Student: The target is a DUF4440 domain-containing protein from Cytophagales, and this sequence may be only one domain of it: MTAIQEVEQLERQRFAAQISKDYAVLEKIFADDLVYTHSNGHQDSKASYIASIRAGQSRYDQVDIEALSIRPYNDERTALVNGTVRIDLGPGPDGQPLTTRIKYAVVYIKNPQGWQLVLWHAQKQAS
The baseline to begin from is a nanobody, a single antibody domain of 116 residues, numbered straight along the chain: EVQLVESGGGLVQAGGSLRLSCAASGSIFSIDIMGWYRQAPGKQRVVVASIEDDGSILYSNSVKGRFTISRDNAKNTVYLQMNSLKPEDTAVYYCWLFTESQGLYWGQGTQVTVSS

Co-folded model of the target and the binder:
Amino acid sequence: MTAIQEVEQLERQRFAAQISKDYAVLEKIFADDLVYTHSNGHQDSKASYIASIRAGQSRYDQVDIEALSIRPYNDERTALVNGTVRIDLGPGPDGQPLTTRIKYAVVYIKNPQGWQLVLWHAQKQAS
Amino acid sequence: EVQLVESGGGLVQAGGSLRLSCAASGSIFSIDIMGWYRQAPGKQRVVVASIEDDGSILYSNSVKGRFTISRDNAKNTVYLQMNSLKPEDTAVYYCWLFTESQGLYWGQGTQVTVSS
Repeated sequence: MTAIQEVEQLERQRFAAQISKDYAVLEKIFADDLVYTHSNGHQDSKASYIASIRAGQSRYDQVDIEALSIRPYNDERTALVNGTVRIDLGPGPDGQPLTTRIKYAVVYIKNPQGWQLVLWHAQKQAS
Repeated sequence: EVQLVESGGGLVQAGGSLRLSCAASGSIFSIDIMGWYRQAPGKQRVVVASIEDDGSILYSNSVKGRFTISRDNAKNTVYLQMNSLKPEDTAVYYCWLFTESQGLYWGQGTQVTVSS
């Protein structure tokens, strides 16, 4: 597989693991020095982010990736990802779903063990 | 674990008012959106109002002008002031919240009954 294909597979696996609470997958994908910046500016480490998922009674039924751009650098040892996800929050007031969108950037670094996510940075979309 | 506790429901005559409150407790890191659903007998649950951490608010058309949502971010608490209540507002009202890392949570609900 190409670097783009490998990183796309990991990005999709990461979102799926957040939904299913597959901590073994999250522990493998996240680098130990991860900085996770949420759309409201709150920051987590790998440990505190996984703890937040573990603490949740998540009813996180669906995350749809609406856009995904993957750009490899450094002889395919670094990959920058820009994405947009849509999250359904339930039935809205006009029979339309209430949704929220998050634009984000991530950085993957290829180590001897494979690709790991070292940075997540989300941006809240203006309403 | 995250817990949402609604209060302030009850029985009220048409034209009356009620104030719902909902406190979130437990292992909560950051709350992006809080809100209220309602589910009337025989109907689907629908969003009544939502409020984001930046103060952005959404109302359903059926409650706009009569209901006011507010939140206290320091207390992880959301409020719904319900004025000019109608029998059509009779429902179980569920508090909910959304966090980017923890997803969606709902409470057990509080009954609001508006008599004609």
What does the target's site look like?

Tutor: It is mostly strands and loops. The strands offer greasy side chains (Ile87, Leu89, Leu98, Ile102), two histidines (His38, His42) and a Gly-Pro-Gly turn at 90 to 92. Loops add Gly56 to Tyr60, and Lys124 brings positive charge. Every change in binding here is a prediction, not a measurement, and the structures are computed too. The starting nanobody has no reliable modelled pose, so its contacts can't be read.

Student: Take Ser101, in the binder's third loop, CDR3. Tighter or looser binding after tyrosine in place of Ser101?

Tutor: The serine has no contact we can trust. Looser, by the prediction, so the baseline stays. The tyrosine has no dependable pose either, so the contacts don't explain the loss.

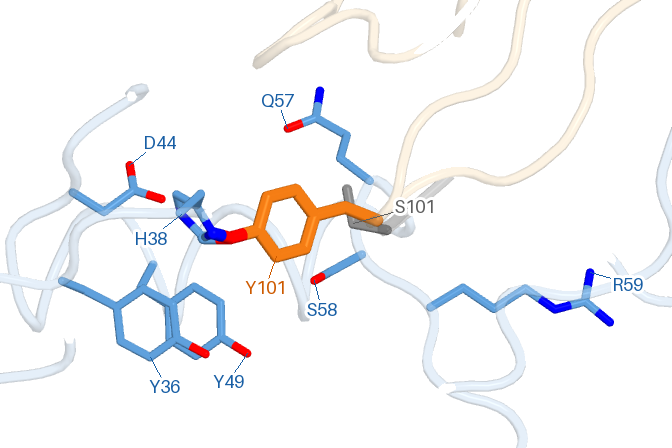
Tyrosine in place of the binder's Ser101, with the old binder laid onto the new pose, near target residues His38, Asp44, Tyr49 and Arg59; the old side chain is gray, the new one orange and the target's residues blue. These views use one predicted model apiece and draw its polar contacts as dashes; the text follows the consensus of the predictions, so the two can differ.

Student: The next mutant puts valine in place of Ser101 and aspartate in place of its CDR3 neighbor Gln102. Does this pair make the binder stick better to the target?

Tutor: Neither old residue has a readable contact. No, predicted binding stays roughly where it was, and the baseline is kept. The new side chains aren't placed reliably, so nothing can be said about a greasy residue at 101 or a charged one at 102.

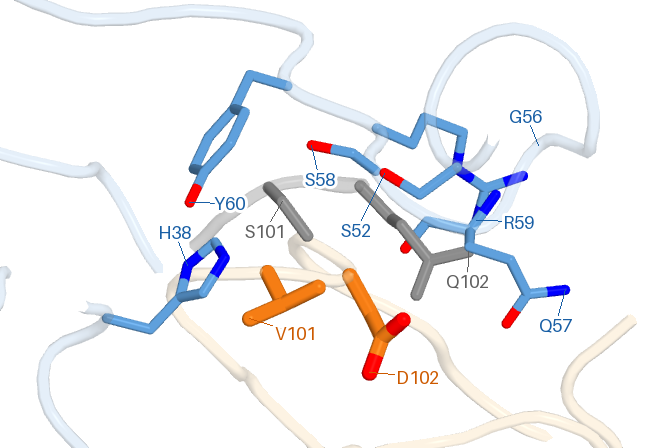
Valine in place of the binder's Ser101 and aspartate in place of Gln102, near target residues His38, Ser52, Gln57 and Tyr60.

Student: Same two positions: tryptophan in place of Ser101 and threonine in place of Gln102. In short, what is the expected effect on binding?

Tutor: The old pair is still unreadable. Expected to have no real effect, so the baseline holds. Yet contacts do appear: the binder's Trp101 lies against the target's Tyr49 and its backbone hydrogen-bonds to Tyr60, while Thr102 rests on Ser52. New contacts alone don't guarantee a predicted gain.

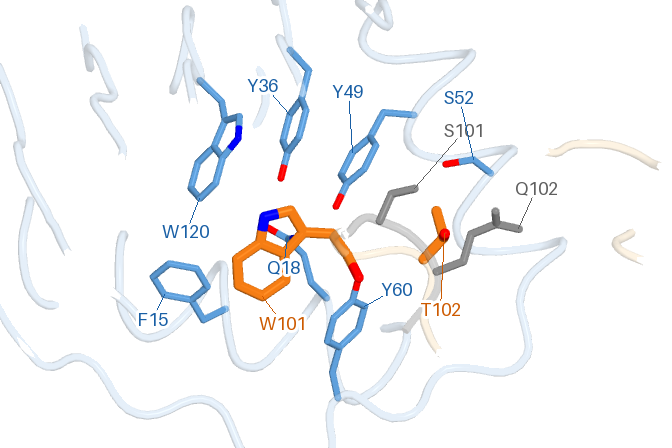
Tryptophan in place of the binder's Ser101 and threonine in place of Gln102, with target residues Tyr49, Ser52 and Tyr60 among those drawn.

Student: Now the other loops: asparagine in place of Ser27 in CDR1 and leucine in place of Ser56 in CDR2. How does this variant compare with the running best in affinity?

Tutor: Neither serine has a trustworthy contact. The mutant is predicted to match the baseline closely, so it isn't carried forward. Neither new residue is confidently placed, and the contacts offer no lesson.

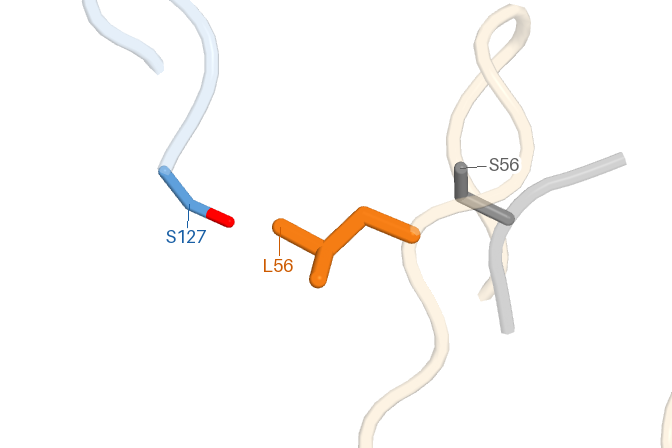
Leucine in place of the binder's Ser56, near target residue Ser127.

Student: Next, proline in place of Tyr59, at the end of CDR2, together with tyrosine in place of Ser101. Does the pair weaken or strengthen binding?

Tutor: Both old residues lack a readable contact. Weakens, in the prediction, and the baseline stays. Tyrosine at 101 also lost on its own, so the proline can't be singled out for blame. Neither new side chain has a reliable pose.

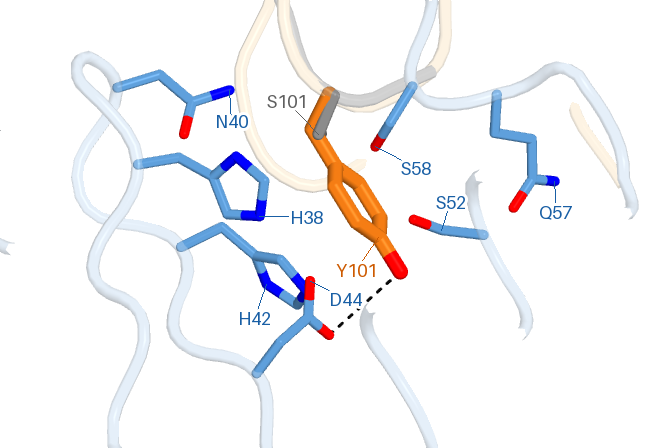
Tyrosine in place of the binder's Ser101, with the old binder laid onto the new pose, near target residues His38, His42, Asp44 and Gln57.

Student: Two CDR3 swaps: tryptophan in place of Phe98 and glutamine in place of Ser101. Tighter or looser?

Tutor: Before the swaps, neither position can be read. Tighter, as predicted, and this becomes the new baseline. The binder's Trp98 now sits against the target's Tyr60, Ile87, Leu89 and Thr100, while Gln101 lies on His38 and hydrogen-bonds to Asp44. A broad aromatic ring suits that greasy patch, and a polar side chain suits the histidine and aspartate. That is an inference, and the two swaps can't be given separate credit.

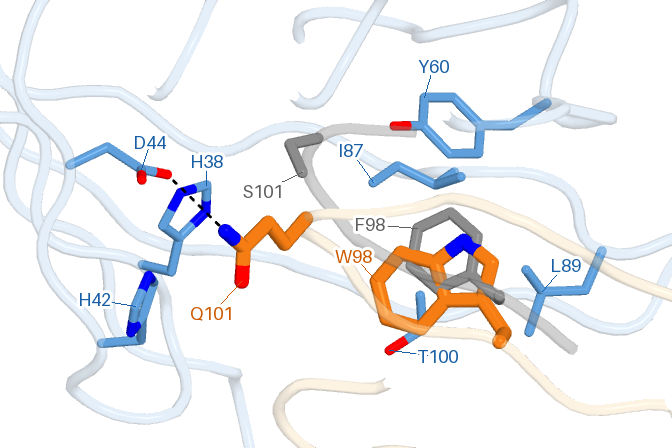
Tryptophan in place of the binder's Phe98 and glutamine in place of Ser101, near target residues His38, Asp44, Tyr60, Ile87, Leu89 and Thr100.

Student: On that baseline, Glu52 in CDR2 just grazes the target's Lys124, and Gln102 brushes Gly56, Gln57 and Ser58. Does aspartate in place of Glu52, with leucine in place of Gln102, improve binding?

Tutor: Yes, by a large margin in the prediction, and the pair is carried forward. The new contacts look modest: the binder's Asp52 grazes Ser127, Leu102 grazes Ser58 and Tyr60, and Gln101 even loses its hydrogen bond to Asp44. The listed contacts don't account for so large a gain, and the two swaps aren't separated.

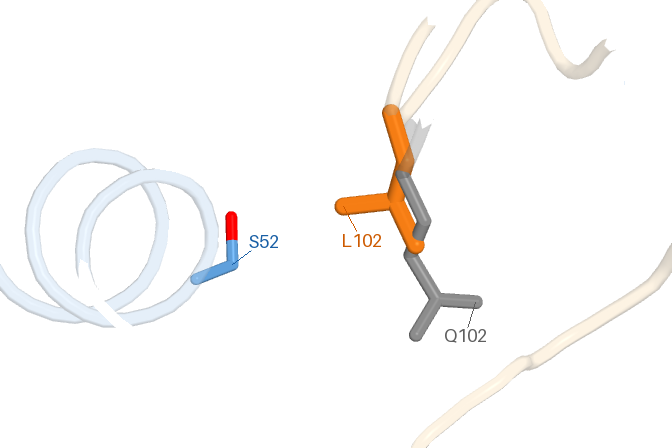
Leucine in place of the binder's Gln102, near target residue Ser52.

Student: Asp53, in CDR2, forms a salt bridge with the target's Lys124. What is the expected effect of tryptophan in place of Asp53?

Tutor: Expected to diminish binding, so the baseline stays. Trp53 only skims Lys124. Tryptophan has no negative charge to pair with the lysine, which probably contributes. Contacts from the binder's framework also vanish: Tyr37 to the backbone of Leu89, and Gln44 and Val47 to Pro91. New hydrogen bonds from Glu100 and Gln101 don't rescue the prediction.

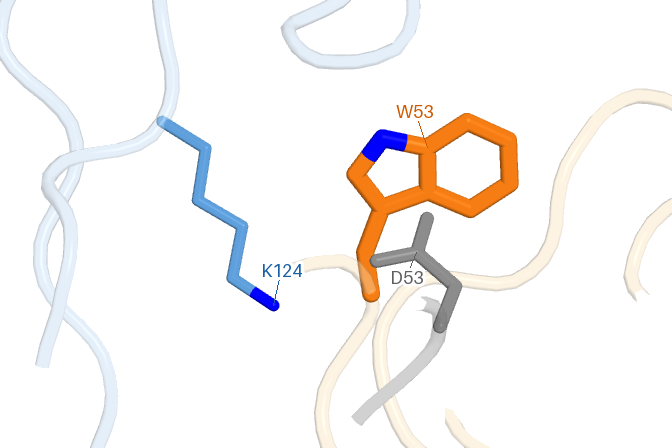
Tryptophan in place of the binder's Asp53, near target residue Lys124.

Student: Late in CDR3, Leu104 lightly touches the target's Gln57, Arg59, Asp88 and Leu89. Tyr105 lies on Gln57 and hydrogen-bonds to its backbone. How does the mutant with phenylalanine in place of Leu104 and glutamine in place of Tyr105 compare?

Tutor: It is predicted to fall short of the baseline, which is kept. Phe104 rests on Leu89, but Gln105 keeps no steady contact. The same framework contacts to Leu89 and Pro91 are lost. Perhaps the bulkier ring at 104 disturbs the fit, though this pair can't show which swap matters.

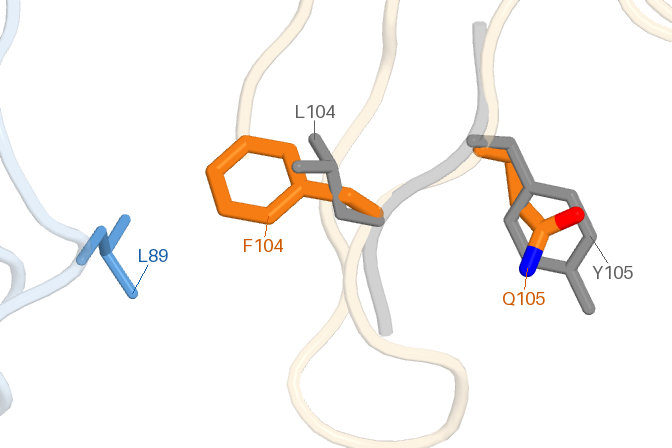
Phenylalanine in place of the binder's Leu104, with the old binder laid onto the new pose, near target residue Leu89.

Student: Then try position 104 alone, with tyrosine in place of Leu104. Does it weaken or strengthen binding?

Tutor: Weakens, and the predicted drop is large, so the baseline stands. Tyr104 actually gains a hydrogen bond to the backbone of the target's Leu89 and packs on that residue. However, the framework contacts from Tyr37, Gln44 and Val47 disappear again. The likely reason is size: the local gain comes at the expense of the wider fit.

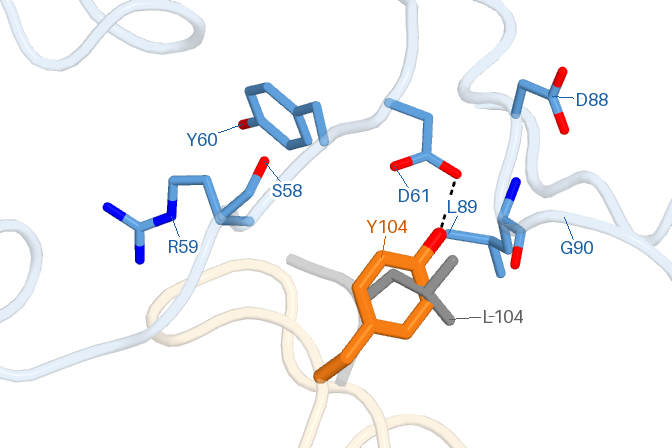
Tyrosine in place of the binder's Leu104, near target residues Arg59, Asp88, Leu89 and Gly90.

Student: The baseline's Trp98 covers the target's Ile87, Leu89, Thr100 and Ile102, and Tyr105 holds Gln57. Tighter or looser after lysine in place of Trp98 and serine in place of Tyr105?

Tutor: Much looser, in the prediction, and the baseline is unchanged. Neither new residue has a dependable pose. A charged lysine is a poor match for a greasy patch, and serine lacks tyrosine's ring, but the two effects can't be divided.

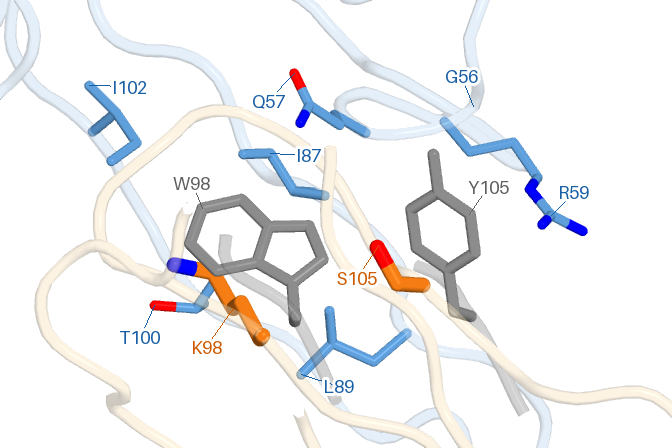
Lysine in place of the binder's Trp98 and serine in place of Tyr105, near target residues Gln57, Ile87, Leu89, Thr100 and Ile102.

Student: What about phenylalanine in place of Leu104 by itself, with Tyr105 left alone? Does that make the binder stick better?

Tutor: No, binding is predicted to be far worse, so the baseline remains. Phe104 packs on the target's Leu89, while the framework contacts to Leu89 and Pro91 go missing once more. This isolates the swap: phenylalanine at 104 is enough to do harm. As with tyrosine, excess bulk is the plausible cause.

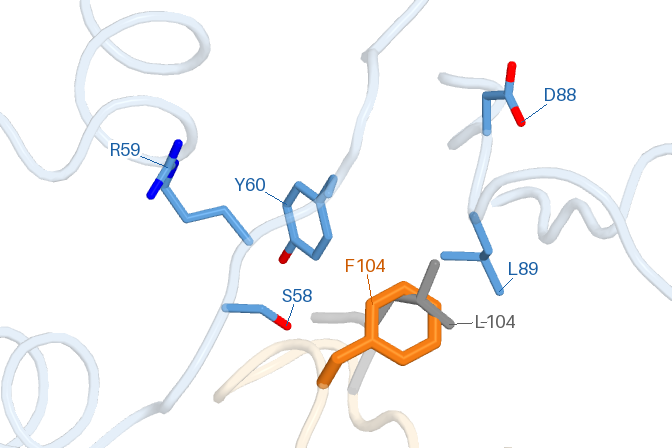
Phenylalanine in place of the binder's Leu104, near target residues Arg59, Asp88 and Leu89.

Student: Phe29, in CDR1, rests on the target's His42, and Trp98 is as before. What is the expected effect of serine in place of Phe29 and phenylalanine in place of Trp98?

Tutor: Expected to diminish binding greatly, so neither swap is kept. Ser29 merely brushes His42, and Phe98 reaches Ile87 and Leu89 but no longer Thr100 or Ile102. Glu100 also loses its hydrogen bonds to His38 and Trp120. Less aromatic surface at both places fits the result, without showing which matters more.

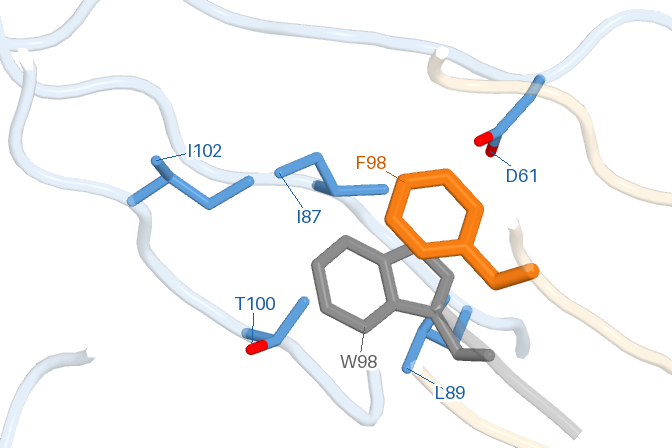
Phenylalanine in place of the binder's Trp98, near target residues Ile87, Leu89, Thr100 and Ile102.

Student: Ser50, in CDR2, lightly touches the target's Leu98. How does aspartate in place of Ser50, with phenylalanine in place of Tyr105, compare with the running best?

Tutor: It falls far short in the prediction, and the baseline holds. Neither new side chain is placed reliably. Aspartate would bring charge toward a greasy leucine, and phenylalanine lacks the hydroxyl that lets Tyr105 hydrogen-bond. Either could hurt, and the pair doesn't tell us which.

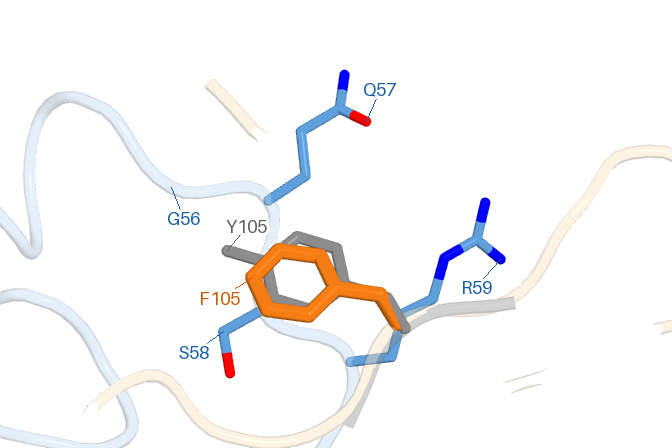
Phenylalanine in place of the binder's Tyr105, with the variant laid onto the earlier design's pose, near target residues Gly56, Gln57, Ser58 and Arg59.

Student: A gentler swap there: threonine in place of Ser50. Does it weaken or strengthen binding?

Tutor: Weakens, by the prediction, so serine stays. Thr50 still only grazes Leu98, but the framework contacts to Leu89 and Pro91 are lost, despite new backbone hydrogen bonds from Gln101 and Trp106. Threonine is slightly larger, so this spot may have little room to spare.

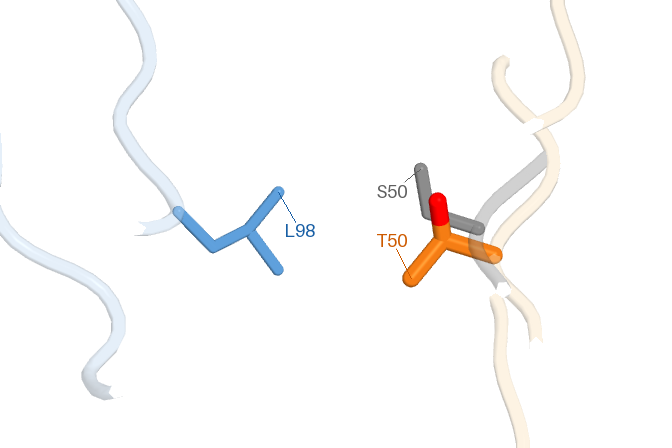
Threonine in place of the binder's Ser50, near target residue Leu98.

Student: Leu58, in CDR2, packs on the target's Pro93. Tighter or looser after phenylalanine in place of Leu58?

Tutor: Tighter, as predicted, and it becomes the new baseline. Phe58 now packs on Leu98 instead, and the binder's Tyr37 gains packing on Leu89. An aromatic ring against a greasy leucine is a sensible match, and with a single swap the predicted gain belongs to it.

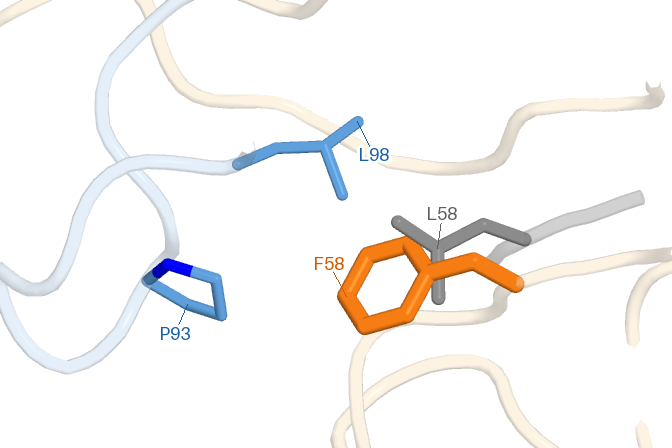
Phenylalanine in place of the binder's Leu58, near target residues Pro93 and Leu98.

Student: Which design stands as the best overall?

Tutor: That last one. It carries Asp52, Phe58, Trp98, Gln101 and Leu102, is predicted to bind far better than the start, and has a confidently modelled interface. Its sequence is: EVQLVESGGGLVQAGGSLRLSCAASGSIFSIDIMGWYRQAPGKQRVVVASIDDDGSIFYSNSVKGRFTISRDNAKNTVYLQMNSLKPEDTAVYYCWLWTEQLGLYWGQGTQVTVSS

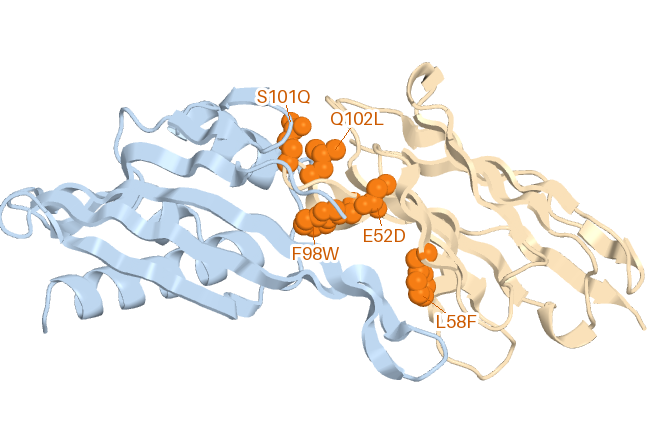
The whole final complex, with the target pale blue, the binder pale orange and the side chains that differ from the start shown as orange spheres.

Student: So what does this target want from a binder?

Tutor: The predictions favor a broad aromatic at 98, where tryptophan covers Ile87, Leu89, Thr100 and Ile102. Lysine and phenylalanine there both came with losses, though always beside another swap. They favor phenylalanine at 58 against Leu98, and a negative charge at 53 for Lys124; both were tested alone.

Some positions call for restraint. Leucine suits 104, since phenylalanine and tyrosine each did badly alone. Small serine suits 50, where even threonine cost something. Tyr105 is best kept, because every mutant that changed it lost, but it was never changed by itself.

At 101, tyrosine is worth avoiding. Glutamine is favored, with the doubt that it arrived alongside Trp98. Asp52 and Leu102 also came as a pair, so their shares are unknown.

Finally, protect what was never swapped: Glu100, which bonds to His38 and Trp120, and the framework's Tyr37, Gln44 and Val47 along Leu89 to Pro91. Several losing mutants gained a contact in one place while losing that framework edge, so judge a swap by the whole interface, not just by its own new contact.